Mutations in a minibinder against an Aspergillus endoglucanase

Target, an endoglucanase from Aspergillus subgenus Circumdati: MSPYTGSNFPCRGHHKTTSWRTVANYTAGQADYMKLAPGNNHHGGSCQISLSYDNGETFRVIESYMGGCPLKLEWDFEIPSFAPSGKALFAWSWFNIEGNREMYMNCAQVEIEGGSDSAQFDQLPEIFTANVGNGCRTVEGKETVFAHPGDSVGYAGKVSPGDAPFPKCGGNAE

Starting binder: ELDYTEITAEIEYDEDEDRYYLKIYFTNGDDVEEYIYYLDDDEDASTNIQVDVGGEPYVLNFEYDEDEDEITNVFGLILVN

A model of the two together, with the target as the first chain:
């Protein structure tokens, strides 16, 4: 996504509204893994997995990988046991270490089964957003440390538990 | 389990349809499979797409370099379960 566009946040309408085609089914509470396309990984970064039940208007974080993502192509995650049942966008977002300051984001149409509690799900943080004209920019050479990484967090690079959030977003507001 | 080692694409224009499309190449050694994705008016080379290749769902985006006029990278999910 271009650092100069903010109004067309990725996934809104990009997966087409004329038809829904579920590409994976998950059960609430299910542990699973995903594979990533074998592209240039820009020497890593930080990633999040999130769910949207409102067709990309909001995304709630279910997993954060702080550092070292996507230096490998297989990543473990778990669907929260309280995730609502129904159609959802399963999103992978990534902030690179090297290259253009971009928000990489990719959304899959999935169905969640066996879930129970939208109120608890709605307490999960929204995804970290930067490099999309929103006044928040990541820094080349630095692994992003999400201020609100949610309940499930992995560390695969140089970020350690307890490292301060970086960059601090919202600090660019006047 | 699919063993594609490279995913590349190019953007092309179809004169008959007056539309652009992505021509996507899935490579495993000497084997190359092609997929065609036509771009709607609100889409571009970085559009998030869902395709089935070899029975597996791929959810892909491409990076585009405007200065070189070429697709330079791919990222996305392969949902194998």
């Amino acid at each position: 996504m271009s650092p100069y566009t903010g109004s067309n946040f990725p996934c809104r309408g990009h997966h087409k509204t004329t038809s829904w085609r579920t590409v994976a089914n998950y059960t609430a509470g299910q542990a699973d893994y995903m594979k990533l396309a074998p592209g240039n990984n820009h020497h890593g970064g930080s990633c999040q997995i999130s769910l949207s039940y409102d067709n990309g208007e909001t995304f709630r974080v279910i997993e954060s990988y702080m550092g070292g993502c996507p230096l490998k192509l297989e990543w473990d995650f778990e669907i929260p046991s309280f995730a609502p049942s129904g159609k959802a966008l399963f999103a992978w977002s990534w902030f690179n270490i090297e290259g253009n300051r971009e928000m990489y984001m990719n959304c899959a149409q999935v169905e969640i089964e066996g879930g129970s509690d939208s109120a608890q799900f709605d307490q999960l943080p929204e995804i970290f957003t930067a490099n999309v004209g929103n006044g928040c920019r990541t820094v080349e050479g630095k692994e992003t440390v999400f201020a609100h990484p949610g309940d499930s967090v992995g560390y695969a690079g140089k970020v350690s538990p307890g490292d301060a959030p970086f960059p601090k977003c919202g600090g660019n507001a006047e | 389990e699919l063993d594609y080692t490279e995913i590349t694409a190019e953007i092309e224009y179809d004169e008959d349809e007056d539309r652009y499309y992505l021509k996507i190449y899935f490579t495993n050694g000497d084997d190359v499979e092609e997929y065609i994705y036509y771009l709607d008016d609100d889409e571009d080379a970085s559009t998030n797409i869902q395709v089935d290749v070899g029975g597996e769902p791929y959810v892909l985006n491409f990076e585009y370099d405007e200065d070189e006029d070429e697709i330079t990278n791919v990222f996305g999910l392969i949902l194998v379960n």

Every structure and binding outcome described here was predicted by computation, and none was measured.

1. The first design changed binder Thr5, which grazed target Pro38, to Ala, and Asp52, which formed a salt bridge with target Arg21, to Glu. It ranked about level with the starting binder, which remained the current lead. Glu52 made no lasting contact, suggesting that the bridge was dispensable.

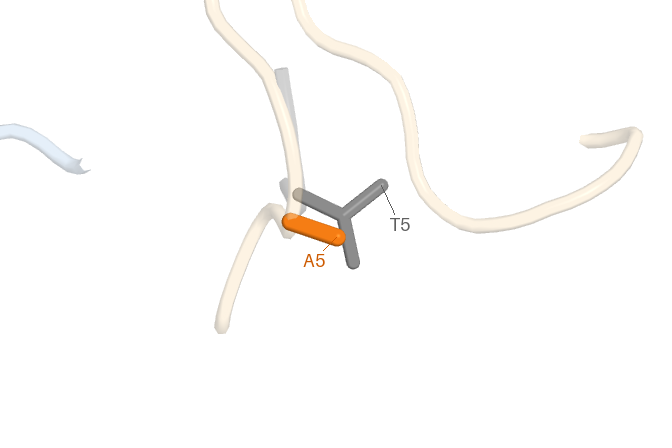
Thr5 to Ala, with no target residue near enough to draw; close-ups show old side chains in gray, new ones in orange and target residues in blue. Dashes in these pictures mark polar contacts in a single prediction; the description keeps to bonds found in a majority of the models.

2. Val59 to Tyr was paired with Ile78 to Glu. These strand residues had packed against target Asn106 and Ala108, and target Lys35, respectively. The modelled interface deteriorated sharply. Glu78 gained a salt bridge to Lys35 and Tyr59 reached target Val23 and Cys107, but binder Asn48 lost Cys107, perhaps crowded out by the ring.

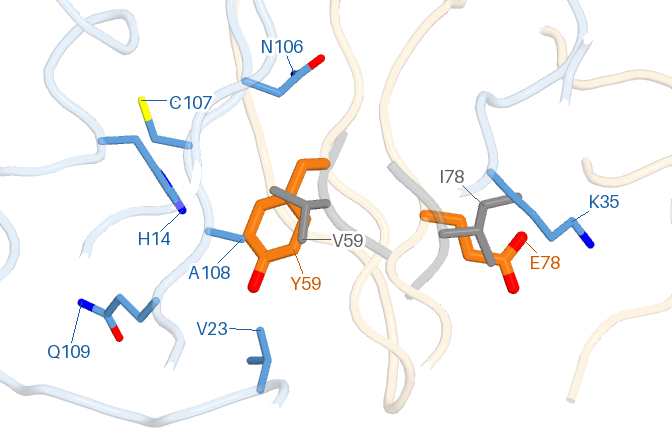
Val59 to Tyr and Ile78 to Glu, with target Val23, Lys35 and Asn106 to Gln109.

3. Glu43, a loop residue brushing target His14, became Asp, and Gly76, hydrogen-bonded backbone to backbone with target Ala37, became Asn. The design ranked far worse and could not be docked with confidence. There may be no room for a side chain at 76, though neither mutation was isolated.

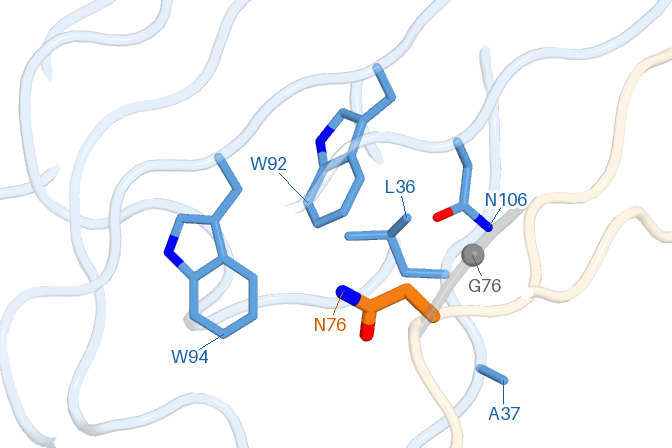
Gly76 to Asn, near target Leu36, Ala37 and Trp92.

4. Ile7 to Val shortened a side chain resting on target Pro38, while Phe75 to Asn removed a ring lying against target Trp92, Tyr104, Met105 and Asn106. This design was markedly inferior by the score. Both replacements only skimmed the target, and a small amide probably cannot cover that aromatic patch.

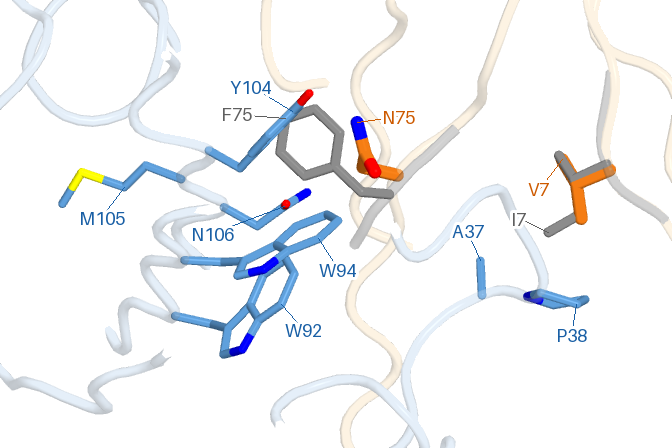
Phe75 to Asn and Ile7 to Val, with target Pro38, Trp92 and Tyr104.

5. Glu63 to Lys was combined with Ile78 to Val, beside target Lys35. Glu63 had hydrogen-bonded to target His42 and Tyr104, close to the like charge of target Glu102. The ranking fell steeply. Val78 kept its contacts, while Lys63 traded the hydrogen bonds for a salt bridge with Glu102, apparently a poor exchange.

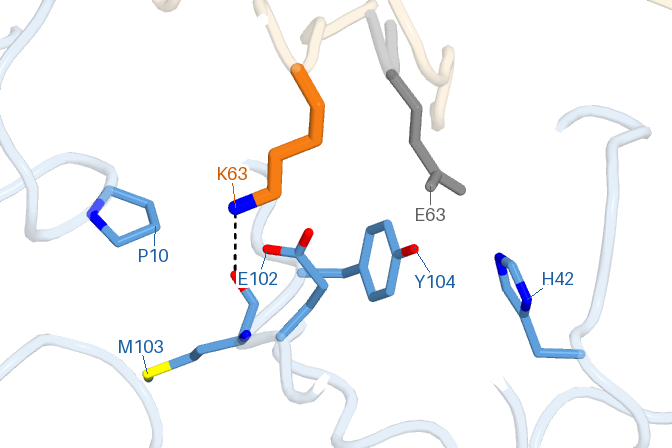
Glu63 to Lys, with target His42, Glu102 and Tyr104.

6. Pro57, which lay on target Val23, was mutated to Tyr, and Glu63, the partner of target His42 and Tyr104, to Asp. The design ranked much worse. Tyr57 still touched Val23, but Asp63 paired with target Arg12 instead. Glutamate's reach may matter as well as its charge, although losing the proline could also have contributed.

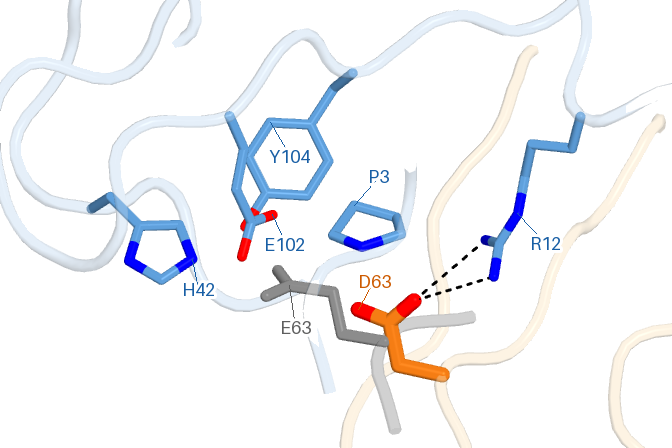
Glu63 to Asp, with target Arg12, His42 and Tyr104.

7. Glu43 to Asp, near target His14, returned alongside Asn48 to Ile. Asn48 had packed on His14 and hydrogen-bonded to target Asn106 and the Cys107 backbone. The result was far inferior by the score, with no reliable pose. An isoleucine side chain cannot form such bonds, but Asp43, shared with design 3, was also suspect.

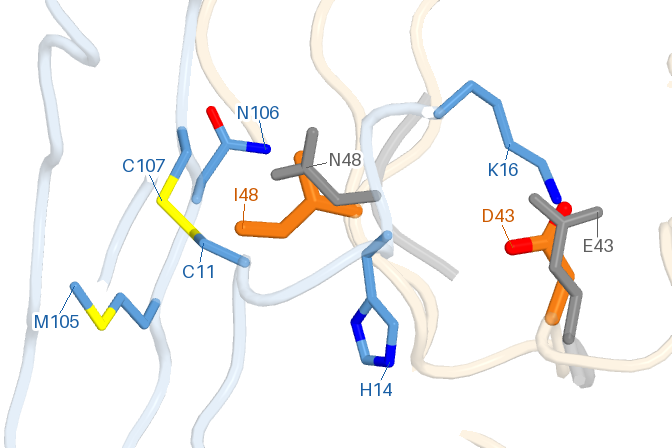
Asn48 to Ile and Glu43 to Asp, laid onto the earlier pose near target His14, Asn106 and Cys107.

8. Leu60, in faint contact with target Ala37 and Asn106, became Gln, and Phe75, on target Trp92 and Tyr104, became Tyr. The design ranked far worse, and its placement was uncertain. A polar residue at 60 might have unsettled the binder's strand, but the two effects could not be separated.

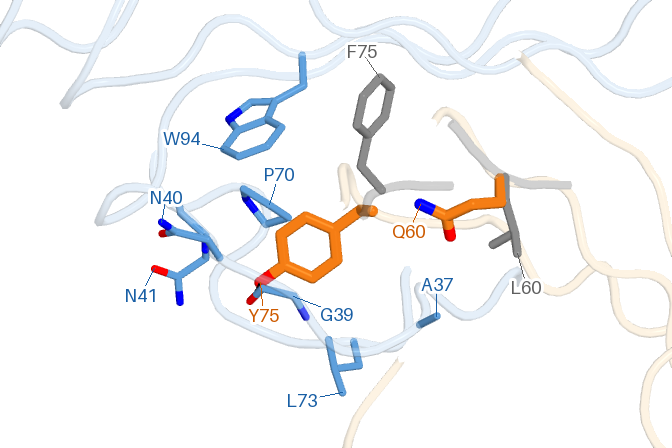
Phe75 to Tyr and Leu60 to Gln, with target Ala37, Asn40 and Trp94.

9. Leu2, which had no stable target contact, became Ala, and Asn48, against target His14, Asn106 and Cys107, became Gln. The modelled interface improved, making this the current lead. Gln48 kept the Cys107 hydrogen bond and, through its backbone, gained one to His14, while binder Phe62 bonded to target Arg12. The longer amide plausibly fitted better, though Ala2 may have helped indirectly.

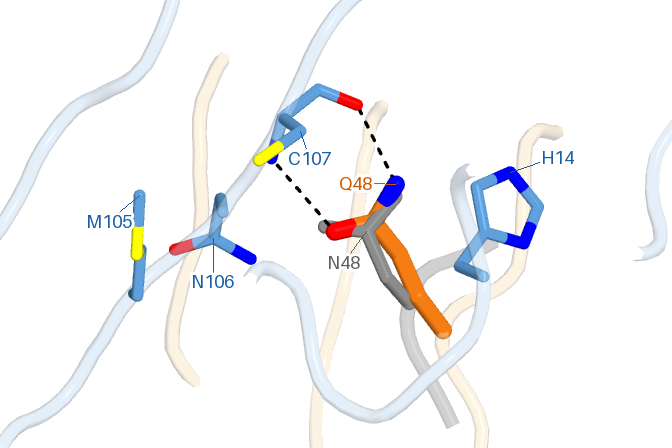
Asn48 to Gln, with target His14, Asn106 and Cys107.

10. Leu77 to Met and Ile78 to Leu altered neighbors packed on target Met34, Phe90, Trp92 and Asn106, and on target Lys35 and Leu36, respectively. The ranking hardly moved, and the pair was not kept. Met77 extended to target Cys107 and Ala108, and Leu78 preserved the backbone bond to Lys35. Similar hydrophobic residues seemed acceptable here.

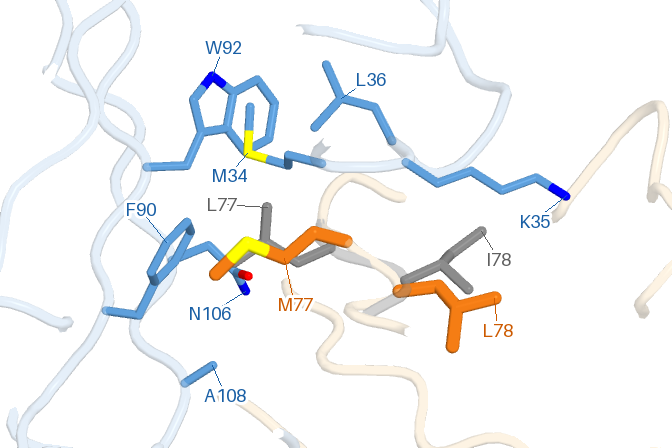
Leu77 to Met and Ile78 to Leu, with target Met34, Lys35, Phe90 and Trp92.

11. Glu56, barely reaching target Lys35, became Tyr, and Phe62, whose backbone bonded to target Arg12, became Thr. The modelled interface deteriorated greatly. Tyr56 made no steady contact and Thr62 kept the bond, so their contacts explained little. The phenyl ring may have supported the binder's own fold.

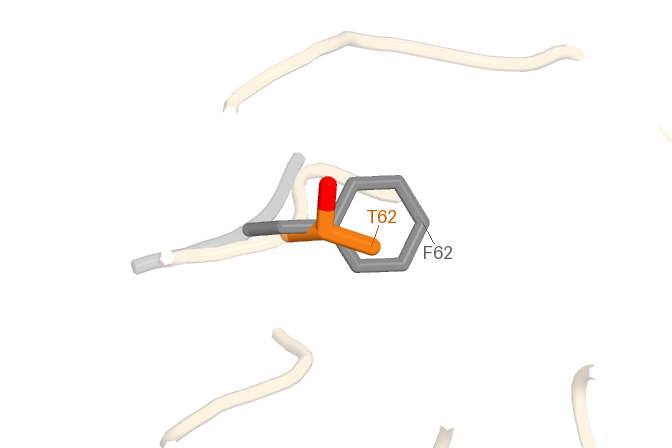
Phe62 to Thr, with no target residue near enough to draw.

12. Glu56 to Tyr, near target Lys35, was next paired with Phe75 to Tyr, whose ring in the current lead touched target Arg12, Tyr104 and Asn106. The design was comparable by the score and was not adopted. Tyr75 hydrogen-bonded to Arg12 and packed on target Trp92 and Tyr104. Tolerance of both tyrosines pointed toward Gln60 and Thr62 as the liabilities in designs 8 and 11.

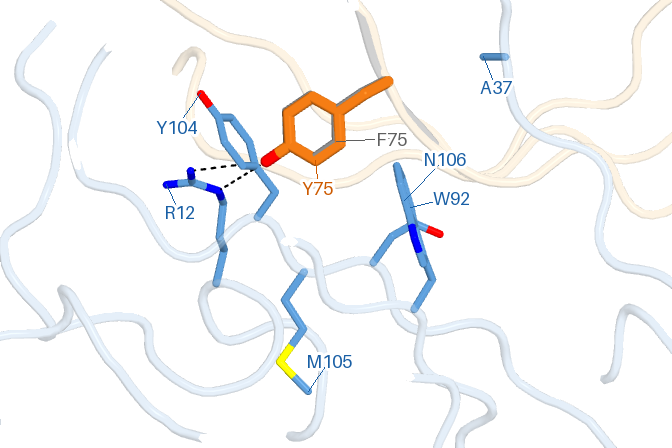
Phe75 to Tyr, with target Arg12, Trp92 and Tyr104.

13. Phe75 to Tyr, beside target Tyr104, was then combined with Asn73 to Val. Asn73 had packed on target Asn40 and hydrogen-bonded to its backbone. The design ranked far worse and yielded no trustworthy pose. Since Tyr75 had just been tolerated, losing the amide at 73 was the likelier cause.

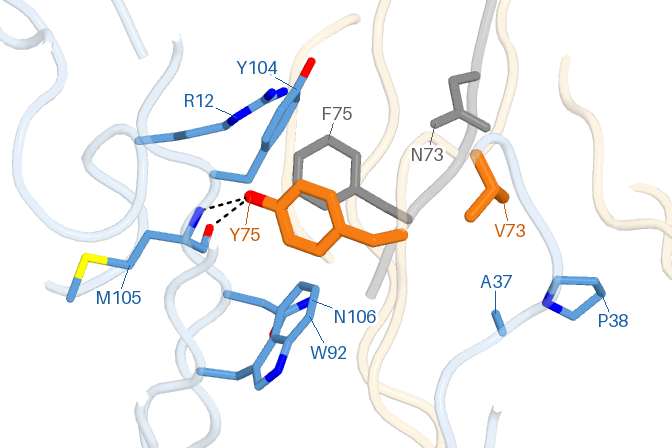
Phe75 to Tyr and Asn73 to Val, with target Ala37, Pro38 and Tyr104.

14. Ala45, a loop residue without lasting target contact, became Val, and Leu79, resting on target Val23 and Ala24, became Tyr. This design was superior by the score and became the current lead. Val45 stayed clear of the target, whereas Tyr79 kept both contacts and added target Ala108. Its ring probably covered this nonpolar surface more fully, though it was not tested alone.

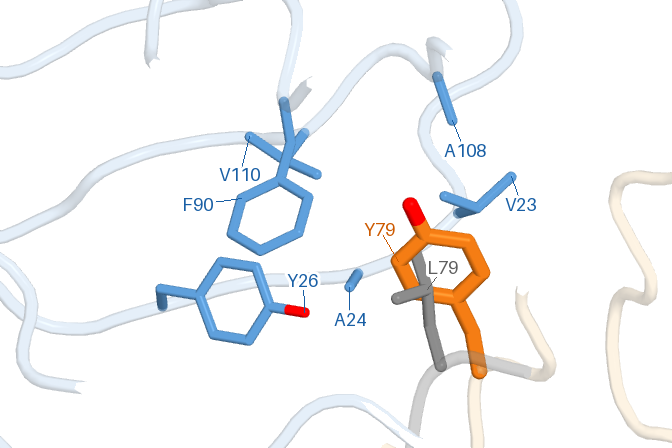
Leu79 to Tyr, with target Val23, Ala24, Tyr26 and Ala108.

15. Asp3, salt-bridged to target Lys35, was changed to Glu, and Gly76, paired with the target Ala37 backbone, to Met. The design was greatly inferior by the score, with no dependable pose. As in design 3, a side chain at 76 may have forced the backbones apart.

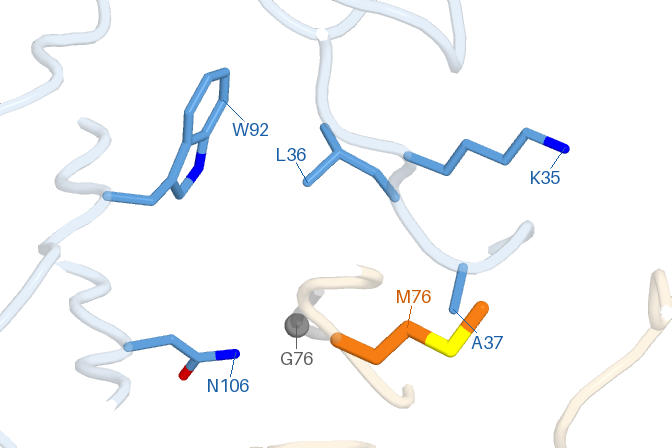
Gly76 to Met, with target Leu36, Ala37 and Trp92.

16. Leu60 to Phe enlarged a residue grazing target Ala37 and Asn106, and Asn73 to Asp placed a charge beside target Asn40. The modelled interface deteriorated severely. The binder shifted, losing its salt bridges to target Lys35 and Arg21, and Asp73 bonded to target His42 instead. Aspartate lacks the amide's ability to donate a hydrogen bond, though the bulkier Phe60 could share the blame.

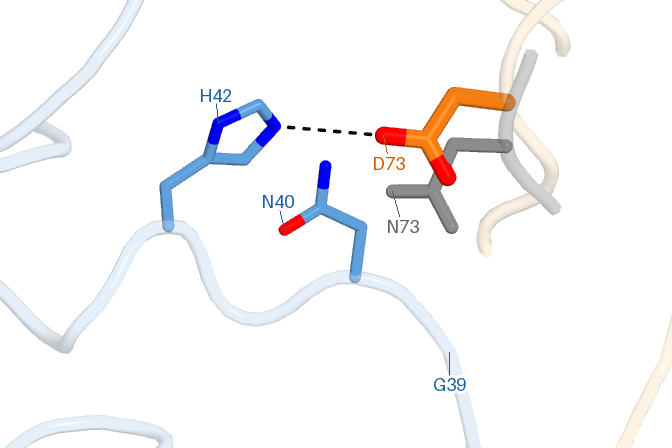
Asn73 to Asp, with target Gly39, Asn40 and His42.

17. Asn73, against target Asn40, became Gln, and Asn81, with no steady contact, became Ser. The design ranked worse and was set aside. Gln73 kept the Asn40 hydrogen bond but no longer packed there, and it bonded to target His42 while binder Glu63 lost that partner. The longer amide may have competed with Glu63.

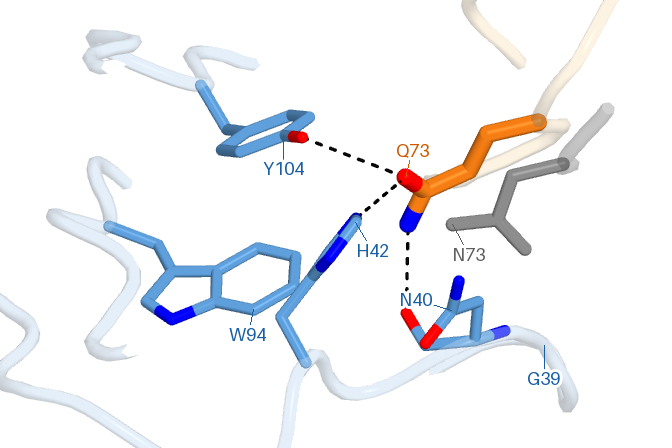
Asn73 to Gln, with target Asn40, His42 and Tyr104.

Design 14 was the best overall, carrying Leu2 to Ala, Ala45 to Val, Asn48 to Gln and Leu79 to Tyr. It ranked better than the starting binder, and its interface was predicted with confidence.

Final binder: EADYTEITAEIEYDEDEDRYYLKIYFTNGDDVEEYIYYLDDDEDVSTQIQVDVGGEPYVLNFEYDEDEDEITNVFGLIYVN

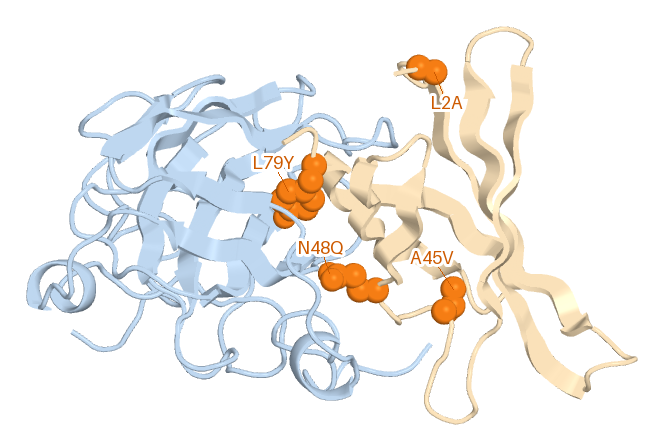
The final complex, with the target in pale blue, the binder in pale orange and side chains that differ from the start as orange spheres.

For this target, the predictions favor a binder strand that pairs with target Lys35 and Ala37 through the backbones of Ile78 and Gly76. Around the glycine they favor an aromatic ring at 75 against target Trp92 and Tyr104, Leu or Met at 77 against target Met34 and Phe90, Ile or Leu at 78, and Tyr at 79 over target Val23, Ala24 and Ala108. The preferred polar residues appear specific in length: Gln48 at target His14, Asn106 and Cys107, Glu63 at target His42 and Tyr104, and Asn73 at target Asn40.

With the caution that mutations came in pairs, the predictions argue against a side chain at 76, a small polar residue at 75, a bulky ring at 59, and replacing Leu60, Phe62, Glu63 or Asn73. They also give no reason to trade fitted hydrogen bonds for new salt bridges.